The target is a PIN domain-containing protein from Streptomycetaceae.

Target sequence: MIGGRILDTTALTAAARGSLYMQALLSIAHQRVIPLLVPTTALSDAYADLKTDAAHALSTIVQFPLLTVAPLDEADARGAGILRANVEGEASTTAGHVAYLAAARQWPVITGDPERLRALYPDIETEALP

Starting minibinder: NKRKKIIEEIVEEYKKTGDFEYMYKEFVKKFGKDLTAEDILELARELNVDDWPYEKQKEMKEYIIKLIKYVNKNKKKKKKK

The two are predicted to dock like this:
Amino acid sequence: MIGGRILDTTALTAAARGSLYMQALLSIAHQRVIPLLVPTTALSDAYADLKTDAAHALSTIVQFPLLTVAPLDEADARGAGILRANVEGEASTTAGHVAYLAAARQWPVITGDPERLRALYPDIETEALP
Amino acid sequence: NKRKKIIEEIVEEYKKTGDFEYMYKEFVKKFGKDLTAEDILELARELNVDDWPYEKQKEMKEYIIKLIKYVNKNKKKKKKK
């Protein structure tokens, strides 16, 4: 396993809610020194979906030493926007940000909705949540 | 896949007995030094613990951590062979 993993909104909420799969993944990443990337847009969406106790858990997870929060800077905003423009119907800013980072880093995305991301970036590698 | 089937059998036996220590020992016995992080992730995928009492969920997390530590120990030992 080379490179890191990107966590989308669904992965963040699952982790905050105590998913066994996500707890195992976080422990493995810590012990094997696998970097984790969280798009700031996905982080915002996750906080919007969580109740107070789970939001506190998410804040603890974000302090994980190997985890980096990626801002939606101007270059990423452009890349995310271009991917969104090529999709029929509505595509969220978050989905575009996640898909763009996956394309740029060539890292798999941990997600509960791989088909949504694949619509934006057909070659995306994903690891599906249970 | 042979590895996935072994994991499914261990989980099925755990569901009959509720014995966490047995499940841990079976993982170590069946896979030995060849146990991988991917095997542990597959175990975590096969176990649906969402509706378990909190204390049982916590105990399962502790056993998952033990398996991860076991795998990391074996990676270091394989380098010496």

All structures and binding effects described here are computed predictions, not measurements.

## Variant 1

The model suggests that R45P, K61H and I64V leave affinity far lower than in the starting design, our first baseline. No reliable pose emerges. In the baseline, binder R45 in helix 3 lies against target Y21 and P130 and hydrogen-bonds to the A128 backbone, while K61 and I64 in helix 4 meet target L20. Proline cannot donate that bond and may distort the helix.

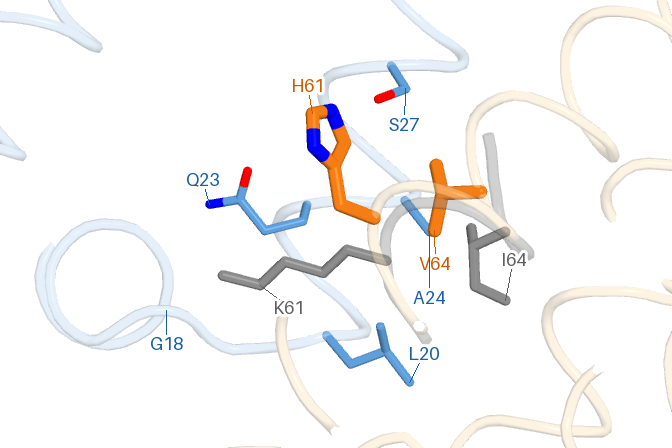
K61H and I64V overlaid on the earlier pose near target L20, Q23 and A24, with old side chains gray, new ones orange and target residues blue. In every panel, a dashed line is a polar contact in that particular model; a bond that most other predictions lack is treated as absent in the text.

## Variant 2

With A44P, L47F and N72T, the binder's predicted hold loosens sharply, and its placement becomes uncertain. Binder A44 and L47 in helix 3 originally touch target L20, and N72 hydrogen-bonds to target Q31. The helical proline is a plausible culprit, but three simultaneous mutations prevent a verdict.

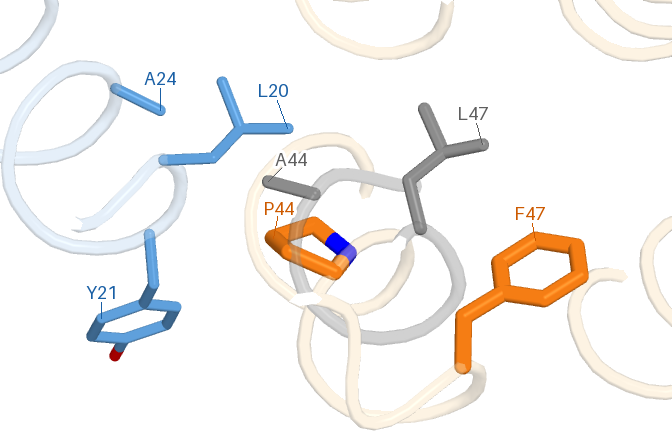
A44P and L47F beside target L20, Y21 and A24.

## Variant 3

E38D likely gives a far poorer binder than the baseline. Binder E38 in helix 3 only grazes target M1 and R32, and aspartate keeps its charge, yet the model finds no dependable pose. The contacts do not explain this.

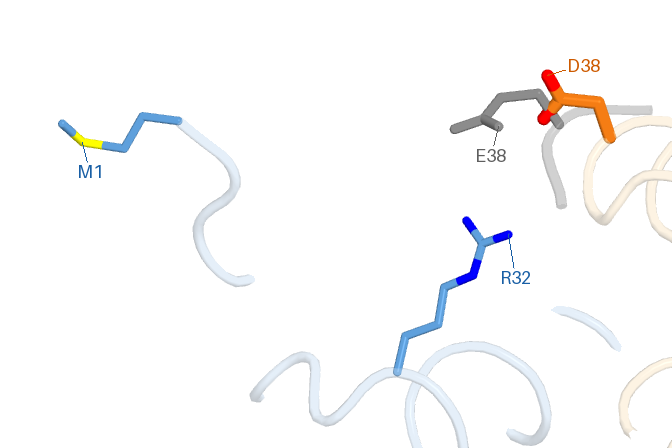
E38D near target M1 and R32.

## Variant 4

Under I64L and I68E, the modelled interface becomes much weaker, with no settled pose. These helix 4 isoleucines cover target L20, A24 and I28. Placing a carboxylate against I28 is probably costly, although the reshaped side chain at 64 may contribute.

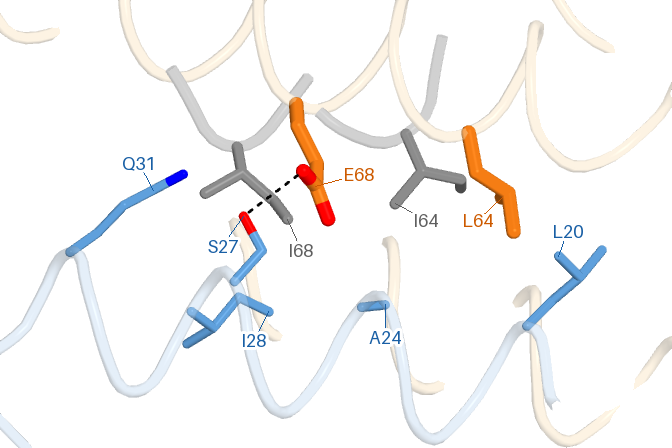
I64L and I68E facing target L20, A24 and I28.

## Variant 5

The model suggests that L35A and K75E raise affinity greatly. Binder K75 in helix 4 sits near the like charge of target R32, whereas E75 forms a salt bridge with it. Loop position 35 has no consistent target contact before or after, so the charge reversal is the likelier cause, though it is not tested alone.

Elsewhere, binder D50 gains hydrogen bonds to target S19 and the L20 backbone, while A44 and L47 lose their contacts. This variant becomes the baseline.

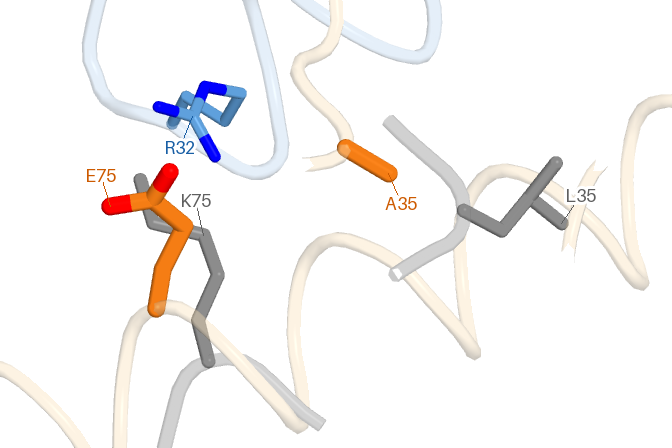
K75E and L35A, shown with target R32.

## Variant 6

With R45E and K61I, the predicted hold loosens drastically, and the binder cannot be reliably placed. In the new baseline, binder R45 hydrogen-bonds to target Y21 as well as A128, and K61 to target Q23. Both mutations remove a positive charge and a side-chain hydrogen-bond donor.

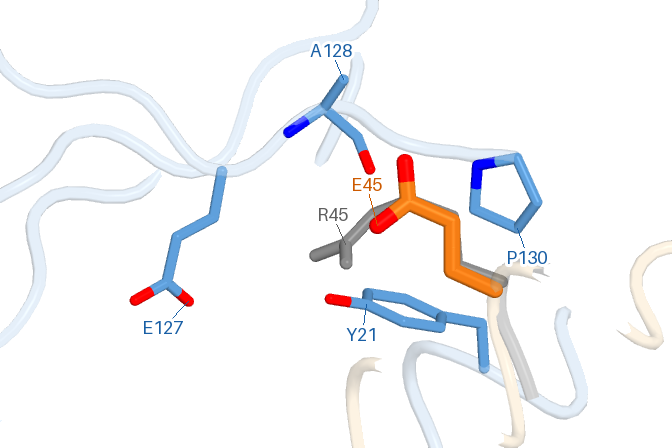
R45E overlaid on the earlier pose near target Y21, A128 and P130.

## Variant 7

E38R, R45V and E75D likely make a much poorer binder, with no convincing pose. Baseline E38 now forms a salt bridge with target R5, which an arginine would be expected to repel. Valine cannot make R45's hydrogen bonds, and the shorter D75 may struggle to reach target R32.

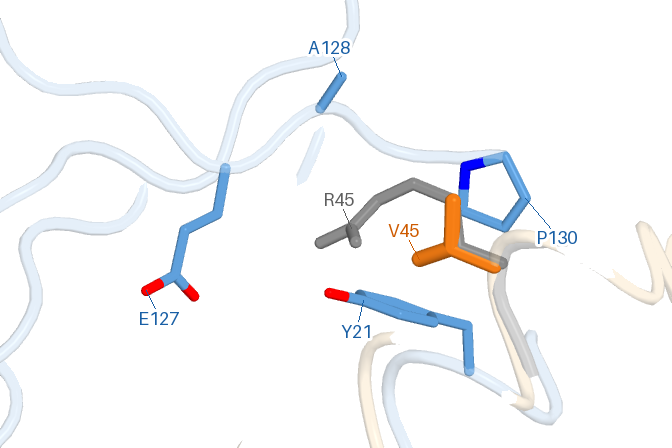
R45V overlaid on the earlier pose beside target Y21, A128 and P130.

## Variant 8

Under I68A, the computed interface becomes far weaker. Alanine touches target S27 instead of I28. Binder I40, A44 and L47 pick up contacts, but the hydrogen bonds from R45 to target Y21 and from D50 to target S19 disappear. This single mutation suggests that nonpolar bulk at 68 helps seat the whole binder.

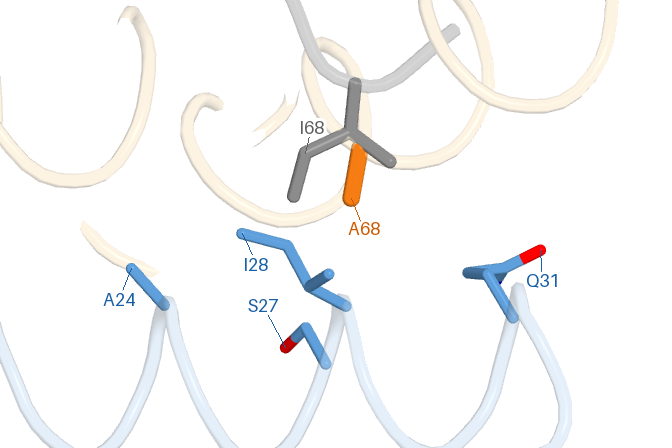
I68A next to target S27 and I28.

## Variant 9

The model suggests that D50Y and M60V leave affinity far lower, and it settles on no pose. Binder D50, in a loop, hydrogen-bonds to target S19 and the backbone of L20 and Y21, an arrangement that suits a compact carboxylate better than a bulky ring. Valine also shortens the side chain at 60, which meets target L20.

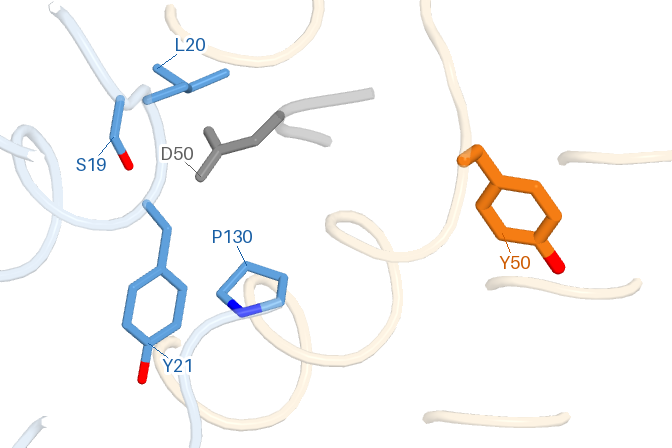
D50Y overlaid on the earlier pose near target S19, L20 and Y21.

## Variant 10

With R45K and D50T, the predicted hold loosens greatly. Lysine keeps the contacts with target Y21 and P130 and the bond to the A128 backbone, but loses the bond to Y21. Threonine gives up all of D50's hydrogen bonds and only brushes target R17, and binder K61 releases target Q23. Renewed contacts from binder A44 and L47 apparently cannot compensate.

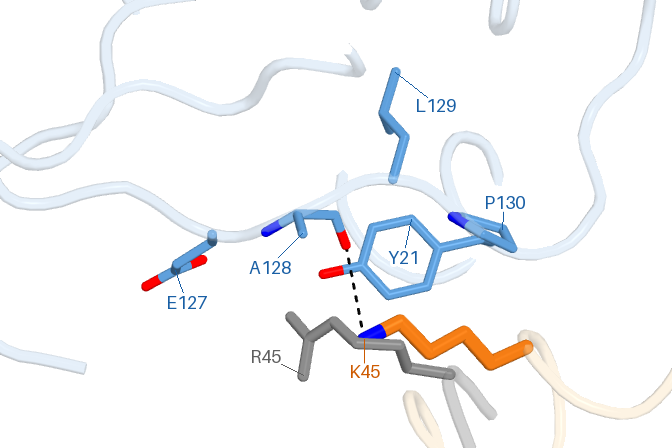
R45K beside target Y21, A128 and P130.

## Variant 11

M60Y, K61R and E75I likely give a far poorer binder, whose position is unresolved. Isoleucine cannot form E75's salt bridge with target R32. The larger side chains at 60 and 61 may also crowd target L20, which both original residues touch.

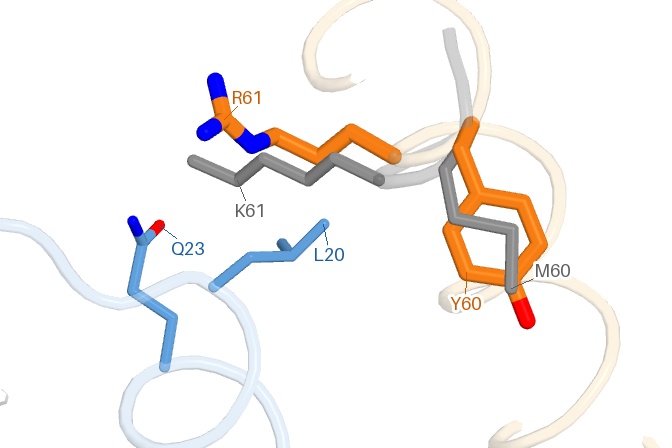
K61R and M60Y overlaid on the earlier pose near target L20 and Q23.

## Variant 12

Under A37R, L41I and R45I, the predicted interface becomes much weaker and has no trustworthy pose. Along helix 3, arginine would put a large positive group beside target I28 and R32. Isoleucine would reshape L41's fit against target Y21, A24, L25 and I28, and R45's hydrogen bonds would be lost.

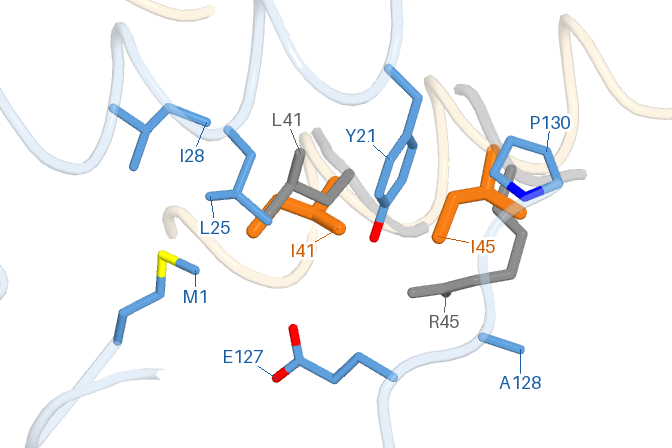
R45I and L41I overlaid on the earlier pose near target Y21, L25, I28 and P130.

## Variant 13

The model suggests that A37S, E38D and V49I leave affinity higher than before. S37 keeps target I28 but loses R32, and D38 gives up the salt bridge with target R5. Loop residue I49 retains target L20, while binder A44 regains target Y21.

The extra nonpolar surface at 49 may help, but the contacts do not clearly explain the gain. E38D fared badly alone in the starting design, so its effect seems to depend on context. All three mutations enter the baseline.

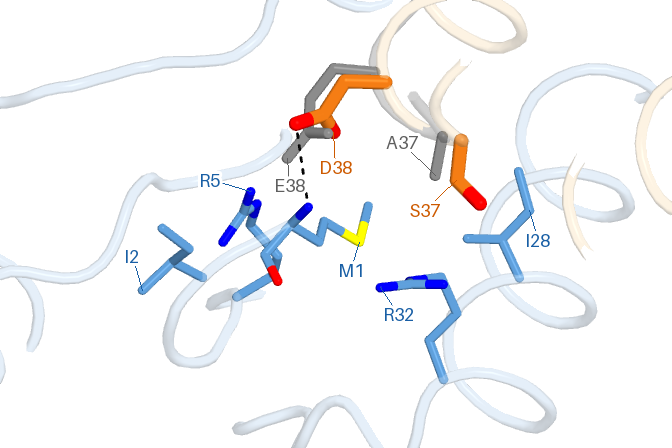
E38D and A37S near target M1, R5, I28 and R32.

## Variant 14

Provided L41M is present, the hold is predicted to loosen. Methionine touches the same target residues as leucine: Y21, A24, L25 and I28. Contacts alone therefore give no explanation, although branched, less flexible leucine may fit this hydrophobic patch more snugly.

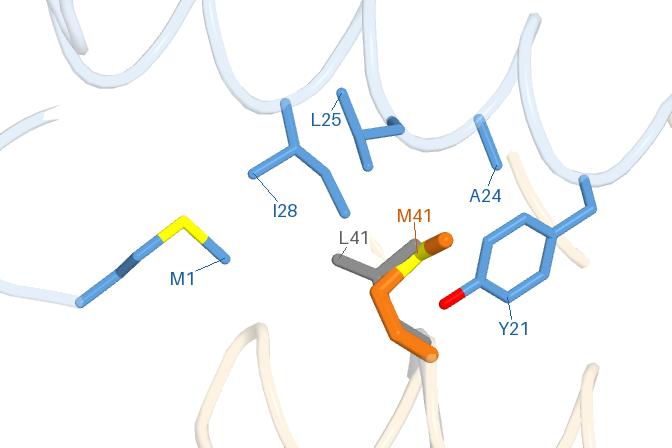
L41M against target Y21, A24, L25 and I28.

## Variant 15

A44F with E75A likely makes a much poorer binder. Phenylalanine keeps target Y21 and adds A24, but binder K61 loses its bond to target Q23. Position 75 only skims target R32 in both this baseline and the variant. Either the ring's bulk or the lost negative charge could be responsible.

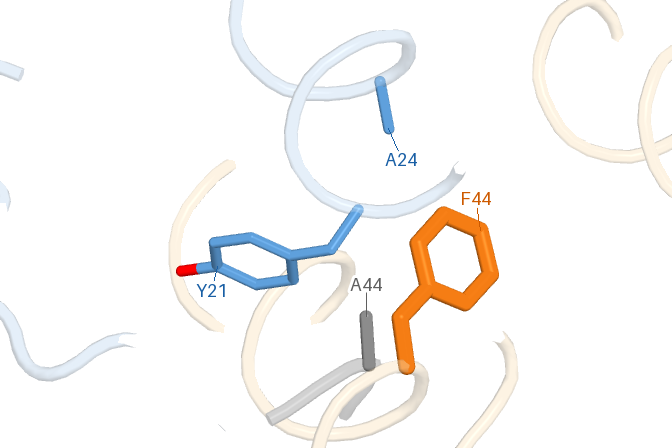
A44F beside target Y21 and A24.

## Variant 16

Under I68V, the modelled interface becomes weaker. Valine still touches target I28, but with one carbon fewer. The loss is milder than with alanine in the previous baseline, consistent with this site needing isoleucine's full size.

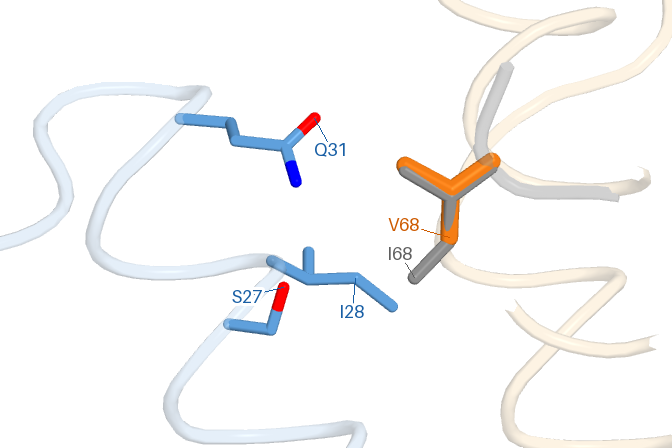
I68V near target S27, I28 and Q31.

## Variant 17

The model suggests that D38S, A44N and E75K lower affinity greatly, leaving no credible pose. Serine removes a negative charge near target R5, asparagine puts a polar amide by target Y21, and lysine restores a positive charge near target R32. Each is a plausible liability.

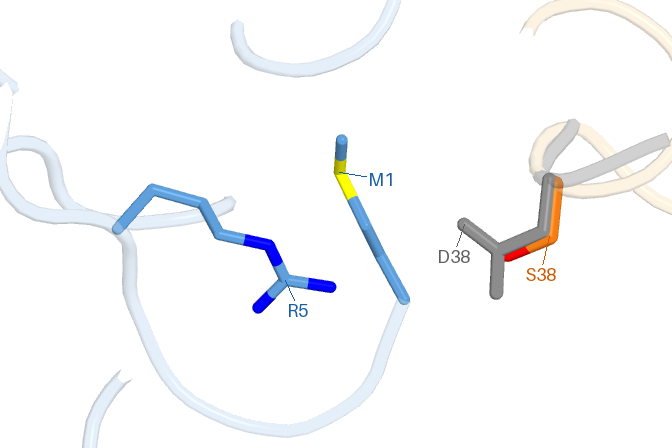
D38S overlaid on the earlier pose near target M1 and R5.

## Variant 18

With D38M, A44F and I68M, the predicted hold loosens sharply. M38 only grazes target R5, F44 moves from target Y21 to A24, and M68 spreads from target I28 onto S27 and Q31. Binder R45 and K61 lose their bonds to target Y21 and Q23. The larger or longer side chains may shift the binder away from these polar partners.

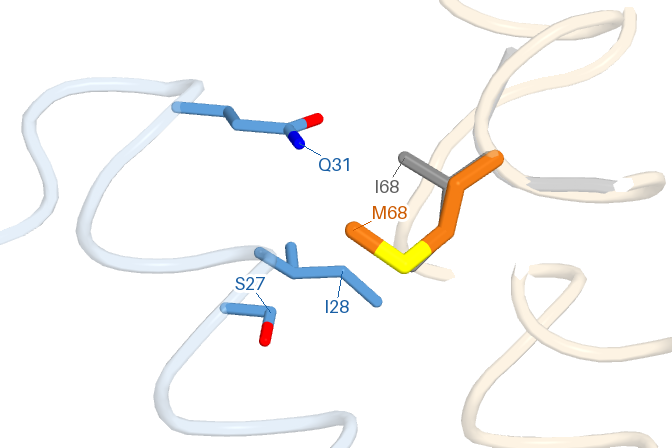
I68M against target S27, I28 and Q31.

## Variant 19

A44L likely gives a better binder than the baseline. Leucine keeps alanine's contact with target Y21, and binder I49 now reaches that ring too. Leucine favors helices and probably adds nonpolar cover without the crowding suspected for phenylalanine, although F44 is never tested alone. The mutation is kept.

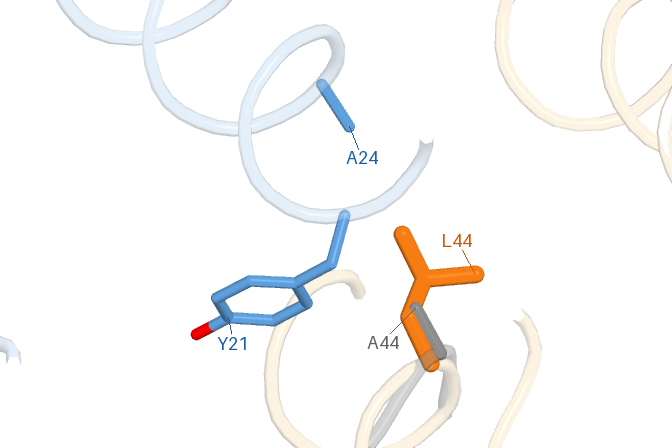
A44L beside target Y21 and A24.

## What the target wants

Variant 19 is the best design overall, carrying L35A, A37S, E38D, A44L, V49I and K75E. It has a confidently modelled interface and is predicted to bind far better than the start.

Final sequence: NKRKKIIEEIVEEYKKTGDFEYMYKEFVKKFGKDATSDDILELLRELNIDDWPYEKQKEMKEYIIKLIKYVNKNEKKKKKK

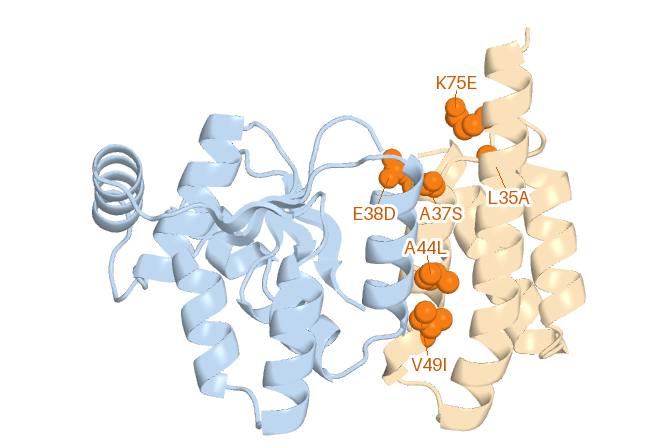
The final complex, with the target pale blue, the binder pale orange and side chains that differ from the start as orange spheres.

The predictions favor well-fitted aliphatic side chains over the target's hydrophobic patch of L20, Y21, L25 and I28. Single mutations support leucine at binder positions 41 and 44 and isoleucine at 68. Binder I49 and I64 add cover over target L20, and the small S37 sits against target I28.

Around this patch, the predictions favor complementary polar groups, though this evidence comes mostly from combined mutations. Binder R45 bonds to target Y21, D50 to S19 and the neighboring backbone, K61 to Q23, and N72 to Q31. Acidic side chains suit the target's arginines: in the final model, binder D38 forms a salt bridge with R5 and E75 with R32.

The predictions discourage shrinking or charging position 68, and placing methionine at 41. More tentatively, they argue against proline in helix 3, phenylalanine at 44, positive charges facing target R5 or R32, and any replacement that sacrifices the hydrogen bonds of binder R45 or D50.